# Designing a minibinder against a DUF3253 domain

A tryptophan, whose broad aromatic ring offers a natural resting place for another protein, is the most distinctive residue of this site. It belongs to a DUF3253 domain-containing protein from Methylovirgula sp. 4M-Z18, and the binder facing it is a helical miniprotein of 94 residues. All structures and binding effects described here are computed rather than measured, and they may be mistaken.

Target sequence: MDDILIAMCADVGAEKTIDPIAAAKAAGEARGGDELAWRSLLTEVRQTAVGLARQGKLVIYRKGKPADPDDFRGVYRIGLPRSE

Starting binder: PIRALERMKREAEEEGVFTSPEQILAGLEKLKKLVASKRIKKEFDKVMLVIKSIAAEAERAPNRARKMPEALEMIEQLTHSHLENVIAELKANQ

Backbone model:
């Protein structure tokens, strides 16, 4: 899962972010799951993104701003760290 | 229809705007009526069926008080994703 999130974020670049739904679907396809496999993977995507954000490798974004990986709720996106 | 889609996408990002799956489903049904494409209307139907399934699962859960807020967050994420995809498609076809 780590590699999928990092690769997707690198592919869109530091000025953009990725959708956790898209990441869950990509992981489901890579694991050979059916069309609905992403639903169970969405929790793993969130946990993986939190872990990578704690390590400083990725950033969780809400409403376009960095969010605290230890204290956030609701709709989020995932991206690369930015210098600002 | 792009403005209405963008408004609901922003509402899905805001805490406390949608408090139930039924609210979200009603909003999606209204937006579905505004879109001309039969293919996009079918995508709305597919997403609404998934939302209903997530909501029904949480409602039946023994720990429903914990599961329902989790389900609502997943439903909000899915709704936001769907609306973003529809907006992008409509803008590409202008």
């Amino acid at each position: 899962m780590d590699d999928i999130l990092i690769a997707m974020c690198a592919d869109v670049g530091a000025e953009k972010t990725i959708d956790p739904i898209a990441a869950a679907k990509a992981a489901g396809e890579a694991r050979g799951g059916d069309e609905l496999a992403w639903r169970s993977l969405l929790t793993e995507v969130r946990q993986t993104a939190v872990g990578l954000a704690r390590q400083g490798k990725l950033v969780i974004y809400r409403k376009g701003k960095p969010a605290d990986p230890d204290d956030f709720r609701g709709v989020y996106r995932i991206g690369l760290p930015r210098s600002e | 229809p792009i403005r209405a889609l963008e408004r609901m996408k922003r509402e899905a990002e805001e805490e406390g705007v949608f408090t139930s799956p039924e609210q979200i489903l009603a909003g999606l049904e209204k937006l579905k009526k505004l879109v001309a494409s039969k293919r996009i209307k079918k995508e709305f139907d597919k997403v609404m069926l998934v939302i209903k399934s997530i909501a029904a699962e949480a409602e039946r859960a023994p720990n429903r008080a914990r599961k329902m807020p989790e389900a609502l967050e997943m439903i909000e994420q899915l709704t936001h994703s769907h609306l973003e995809n529809v907006i992008a498609e409509l803008k590409a076809n202008q």

The site has a helical part, including the target's W38, R39 and L42, and a loop stretch running from R73 to Y76. At the start, the binder's helix 3 meets the target's W38 and R39, helix 4 lies along the loop stretch and reaches D19 and I21, and the end of helix 1 approaches K63 and V75. Each round mutates the best design so far, called the template, and is judged against it. Mutations always refer to the binder.

## The binder's loop and third helix

Round 1 makes E15D, shortening a glutamate in the loop after helix 1 that only grazes the target's R62 and R73. Computed binding is essentially unchanged, and the template stays. The aspartate forms salt bridges with both arginines, while the binder's E73 and E76 also gain contacts with the target's R73. Such pairs may bring little net benefit here, since charged groups give up favorable contact with water to form them.

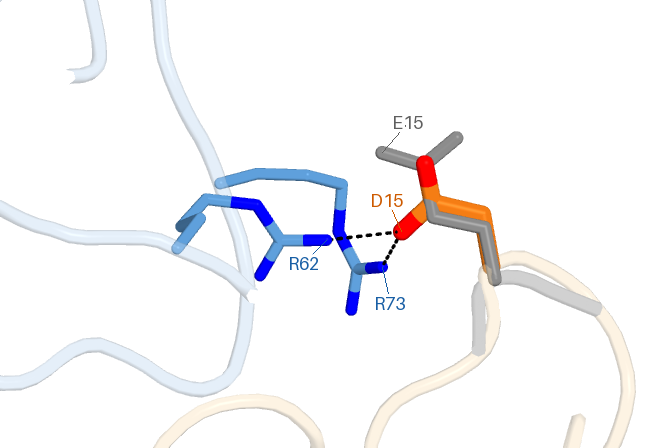
E15D beside the target's R62 and R73, with the old side chain in gray, the new one in orange and target residues in blue. Here and below, any dashes link polar atoms that lie close in one sampled model; a bond that most other predictions lack is treated as absent in the text.

In round 2, A56G removes the methyl group of a helix 3 alanine that has no lasting contact with the target. Computed binding holds steady, and the alanine is retained. Glycine makes no contact either, and its usual cost to helix stability does not show in the result.

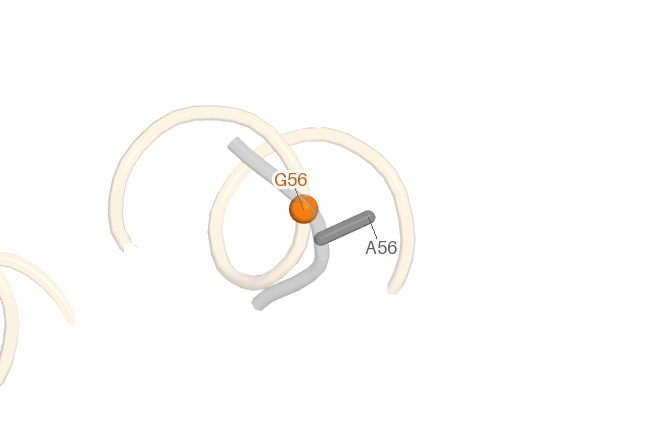
A56G, with no target residue near enough to be drawn.

## Around the target's V75 and W38

Round 3 combines A12V, E13T and Q77D. In helix 1, A12 brushes the target's V75, and E13 rests against K63 and V75. In helix 4, Q77 lies against the target's P20, I21 and V75 and hydrogen bonds to the backbone of Y76. Computed binding goes down sharply, and the mutations are dropped. The model cannot place this binder reliably, so there are no new contacts to read. A short, charged aspartate in largely nonpolar surroundings is a plausible cause, but the helix 1 mutations could also contribute.

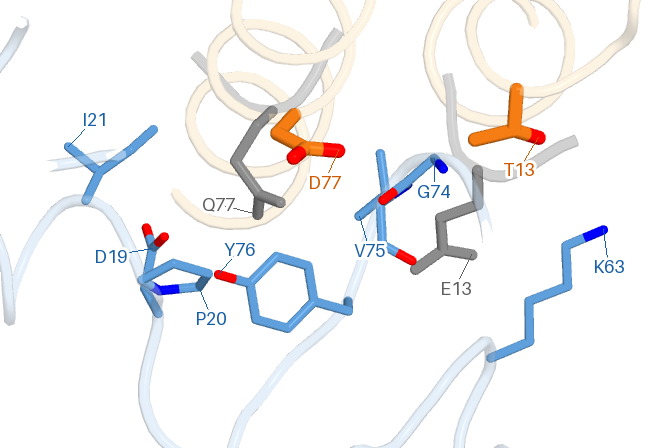
Q77D and E13T among the target's D19, P20, I21, K63, G74, V75 and Y76.

Round 4 tests V50T, at a helix 3 valine that leans on the target's W38. Computed binding goes up, and this design becomes the template. Threonine keeps the contact with the ring, and the binder's E73 gains a hydrogen bond to the backbone of the target's G74. Threonine has nearly the shape of valine, with a hydroxyl replacing one methyl. It may suit a partly exposed position or let the helices settle slightly differently, although the local contacts do not explain the gain.

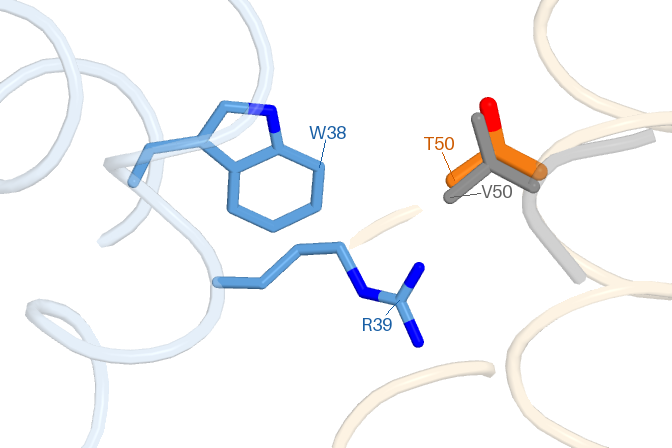
V50T next to the target's W38 and R39.

The mutation in round 5 is A12W, which puts a large ring in place of the helix 1 alanine at the fringe of the target's V75. Computed binding goes down, so A12 stays. Despite its size, the tryptophan still only skims V75. Elsewhere, the binder's M74 gains contact with the target's W38 and R39, but T50 leaves W38, and the hydrogen bonds from S53 to R39 and from E73 to G74 disappear. The added bulk probably shifts the binder's helices without supplying useful surface of its own.

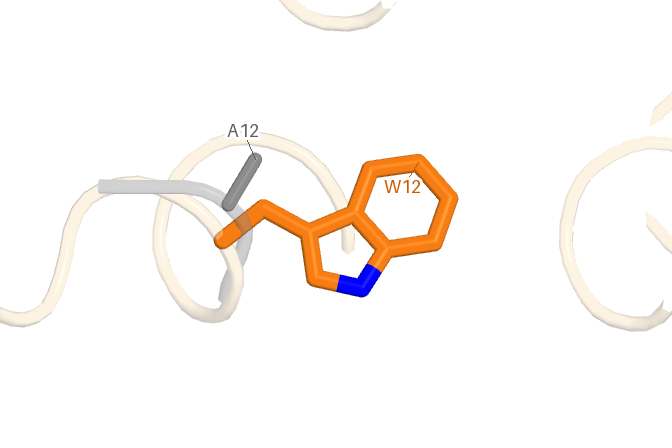
A12W, which has no target residue close enough to appear.

Round 6 brings together E15D, L72F and Q77L. In this template, the binder's E15 pairs with the target's R73, and L72 in helix 4 has no regular partner on the target. Q77 still meets P20, I21, V75 and the backbone of Y76. Computed binding goes up, and all three mutations pass into the template. D15 bridges the target's R62 and R73, F72 lightly touches R73, and L77 fits against I21, L42, V75 and Y76, giving up the backbone hydrogen bond. The binder's E73 also gains packing and a salt bridge with the target's R73. Leucine looks well matched to its nonpolar neighbors, but this round alone cannot assign the credit.

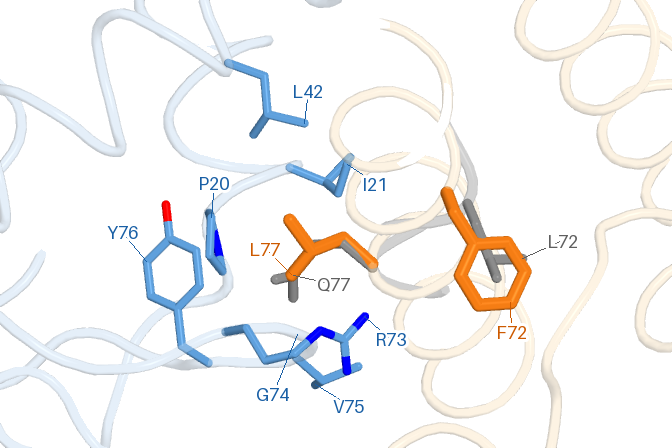
Q77L and L72F with the target's P20, I21, L42 and the stretch from R73 to Y76.

## Helix 4 along the target's loop

Round 7 introduces E57D, E73Q and S81I. The binder's E57, in helix 3, forms a salt bridge with the target's R39. Its E73 lies against the target's R73 and G74, pairing with the arginine and hydrogen bonding to the glycine backbone. Farther along helix 4, S81 hydrogen bonds to the target's D19 and touches I21. Computed binding goes down by a wide margin, and the template is kept. D57 preserves its salt bridge, but Q73 holds only G74, and I81 presses on D19 and I21 without the hydrogen bond. The binder's E76 also loses its salt bridge to the target's R73. Weaker pairing with that arginine and a nonpolar group against an aspartate are both possible costs, and they cannot be separated here.

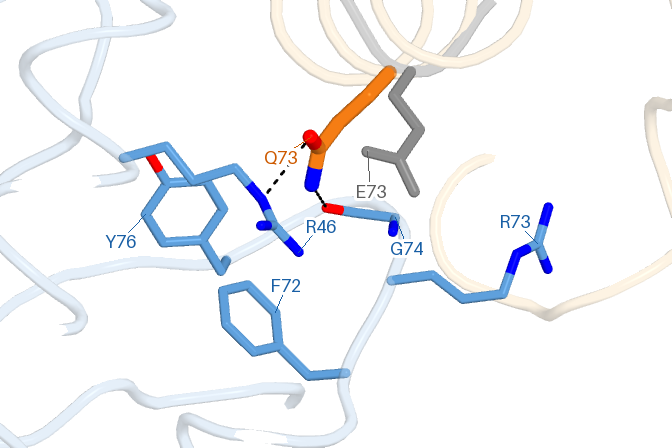
E73Q near the target's R46, F72, R73, G74 and Y76.

E76T, in round 8, replaces the helix 4 glutamate that pairs with the target's R73. Computed binding goes down, and the glutamate remains. The short, neutral threonine makes only a glancing contact with the target's V75. The binder's E73 also lets go of R73, and S53 loses its hydrogen bond to R39. This suggests that E76 helps hold the arginine where other acidic side chains can reach it.

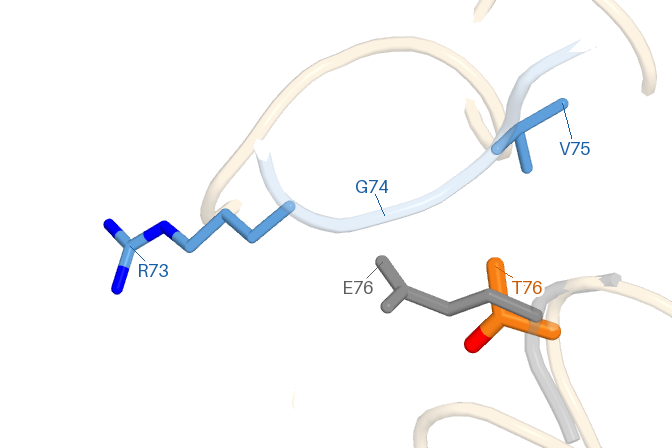
E76T facing the target's R73, G74 and V75.

Round 9 applies F72L, restoring leucine where the phenylalanine just reaches the target's R73. Computed binding goes down, so F72 is retained. The leucine has no persistent target contact, and nothing else at the interface changes. This reversal shows that F72 contributes to the template's predicted binding, though so faint a contact hardly explains why. The ring may support the arginine or improve packing within the binder.

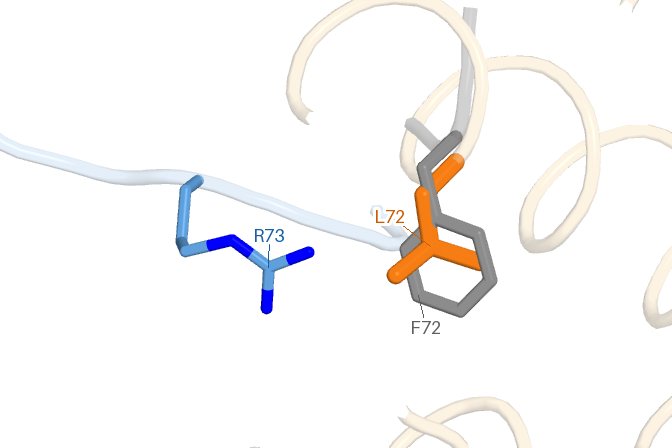
F72L alongside the target's R73.

In round 10, L77F enlarges the leucine seated among the target's I21, L42, V75 and Y76. Computed binding goes down steeply, and L77 stays. Phenylalanine keeps those neighbors and adds P20 and G74, yet the binder's D15 loses its salt bridge to R62 and its E73 separates from the target's R73. The ring is probably too large for the space, disturbing the charged contacts nearby even as it touches more of the target.

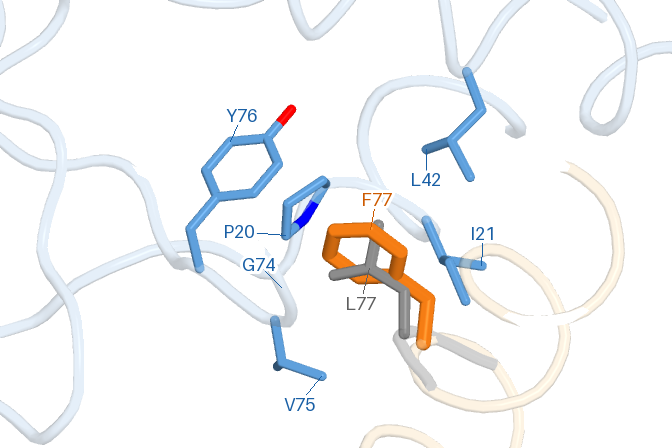
L77F surrounded by the target's P20, I21, L42, G74, V75 and Y76.

## From the target's D19 to its R46

Round 11 makes S81R, at the serine that hydrogen bonds to the target's D19 and sits against I21. Computed binding stays about level, and the serine is kept. Arginine lies along both residues and forms a salt bridge with D19. The binder's L77 and L78 gain contact with P20 and I21, respectively, while its E73 switches from pairing with the target's R73 to pairing with R46. One polar partner for D19 seems to serve about as well as another.

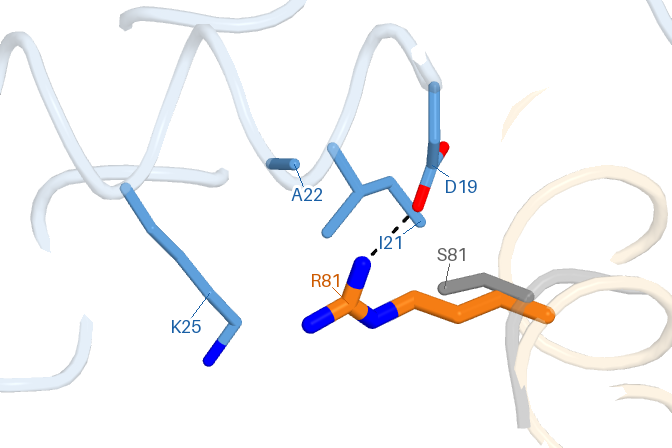
S81R with the target's D19, I21, A22 and K25.

Round 12 tries E73W, replacing the glutamate that engages both the target's R73 side chain and its G74 backbone. Computed binding goes down a long way, and the mutation is discarded. Tryptophan keeps the backbone hydrogen bond and lies against the target's R46, G74 and Y76. However, the target's R73 loses its salt bridges to position 73, D15 and E76, and the binder's E13 comes away from V75. The new packing apparently cannot make up for disrupting the whole acidic cluster.

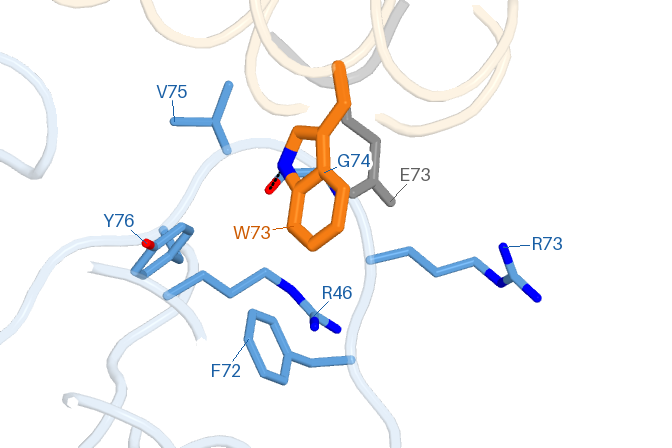
E73W amid the target's R46 and the stretch from F72 to Y76.

With M74D, round 13 places a charge where a helix 4 methionine rests on the target's L42. Computed binding shows no clear change, and M74 remains. Aspartate still touches L42. The binder's K46 gains a salt bridge with the target's E35 and L77 reaches P20, while I54 leaves R39 and E73 loses its salt bridge to R73. These changes may offset each other, and the target's nearby R39 could make an acid tolerable.

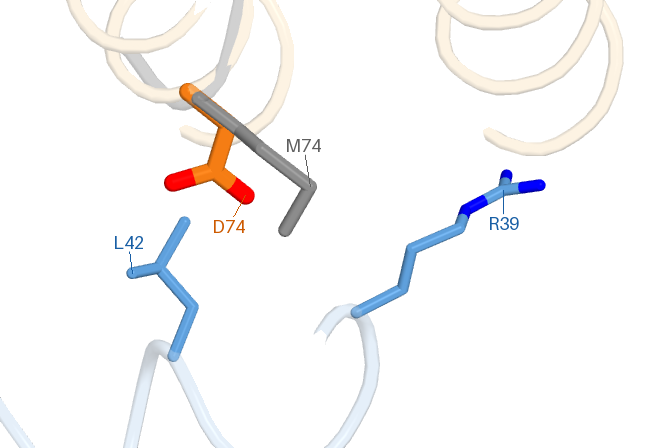
M74D close to the target's R39 and L42.

## The target's R73 and the hollow beside V75

Round 14 examines E76Q, exchanging the glutamate paired with the target's R73 for an amide of similar size. Computed binding goes down, leaving the template as it is. Glutamine only brushes the target's G74 and V75. The binder's D15 and E73 both lose their salt bridges to R73, with E73 turning to R46. Since threonine and glutamine both lower predicted binding, the negative charge is probably what matters at position 76.

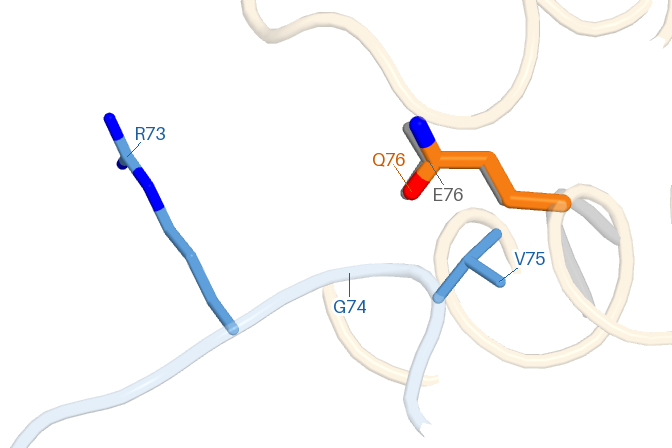
E76Q opposite the target's R73, G74 and V75.

Round 15 joins S53D, E73Q and L77F. In the template, S53 of helix 3 hydrogen bonds to the target's R39, E73 holds R73 and G74, and L77 nestles against I21, L42, V75 and Y76. Computed binding goes down heavily, and none of the mutations is adopted. No dependable arrangement of the complex emerges. L77F is already costly alone and may account for much of the loss, while the separate effects of S53D and E73Q remain unknown.

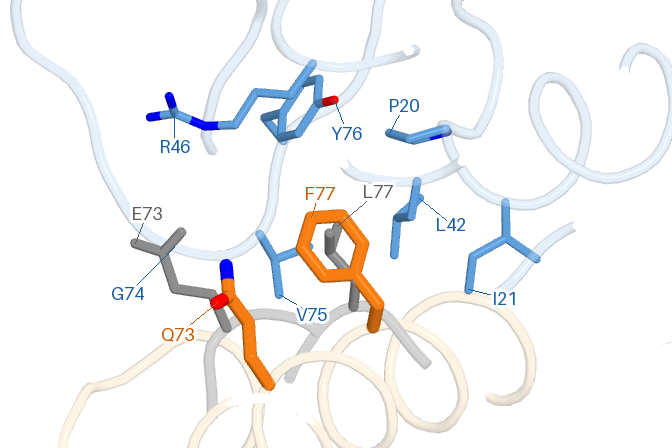
L77F and E73Q with the target's P20, I21, L42, R46, G74, V75 and Y76.

In round 16, L77Q returns glutamine to the position where leucine contacts the target's I21, L42, V75 and Y76. Computed binding is much the same, and the template keeps its leucine. Glutamine meets P20, I21 and V75 and recovers the hydrogen bond to the Y76 backbone, while the binder's E73 loses its hydrogen bond to G74. Polar bonding and nonpolar packing appear to be comparable options here. With E15D also neutral in round 1, L72F is the best-supported contributor to the gain in round 6.

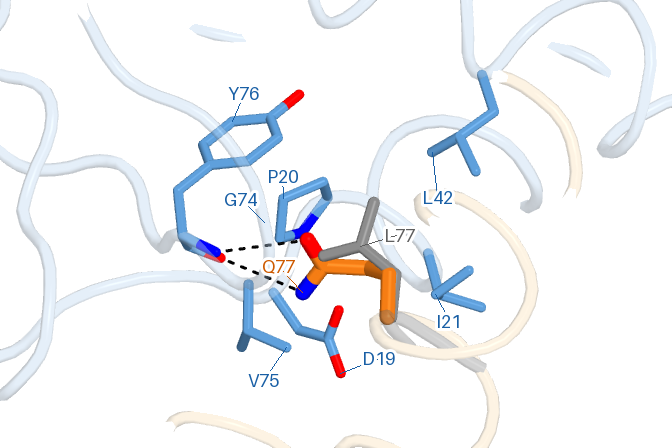
L77Q against the target's D19, P20, I21, L42, G74, V75 and Y76.

## The interface as a whole

The best design is the one from round 6, carrying E15D, V50T, L72F and Q77L. Its computed binding is far above that of the starting binder, and its interface is predicted with confidence.

Final binder: PIRALERMKREAEEDGVFTSPEQILAGLEKLKKLVASKRIKKEFDKVMLTIKSIAAEAERAPNRARKMPEAFEMIELLTHSHLENVIAELKANQ

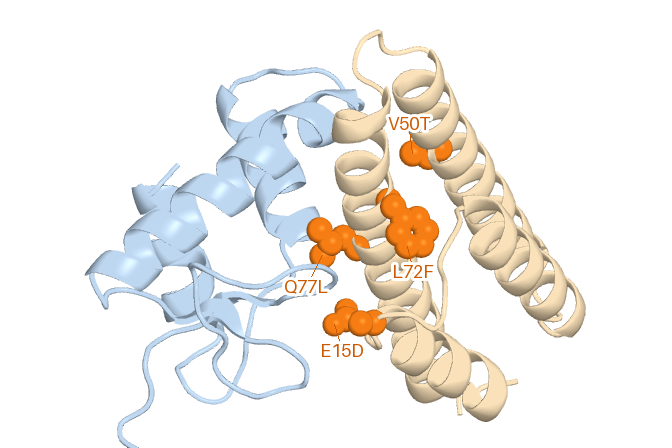
The final complex, with the target in pale blue, the binder in pale orange and the side chains that differ from the start as orange spheres.

The predictions favor a binder that surrounds the target's R73 with acidic side chains: glutamates at 73 and 76, supported by aspartate or glutamate at 15. Phenylalanine is preferred to leucine at 72. Position 77 suits a medium-sized side chain, either leucine packing among the target's I21, L42, V75 and Y76 or glutamine bonding to the Y76 backbone.

On the helical side, threonine is favored over valine at 50, where it joins the binder's L78 against the target's W38. The binder's S53, I54 and E57 engage R39, although none is tested alone. Position 74 tolerates methionine or aspartate, and position 81 accepts serine or arginine as a partner for the target's D19.

The predictions argue against removing the charge at 76 and against placing tryptophan at 12 or 73 or phenylalanine at 77. At this site, they favor side chains that fit the available space and preserve the acidic cluster over larger ones that reach more of the target.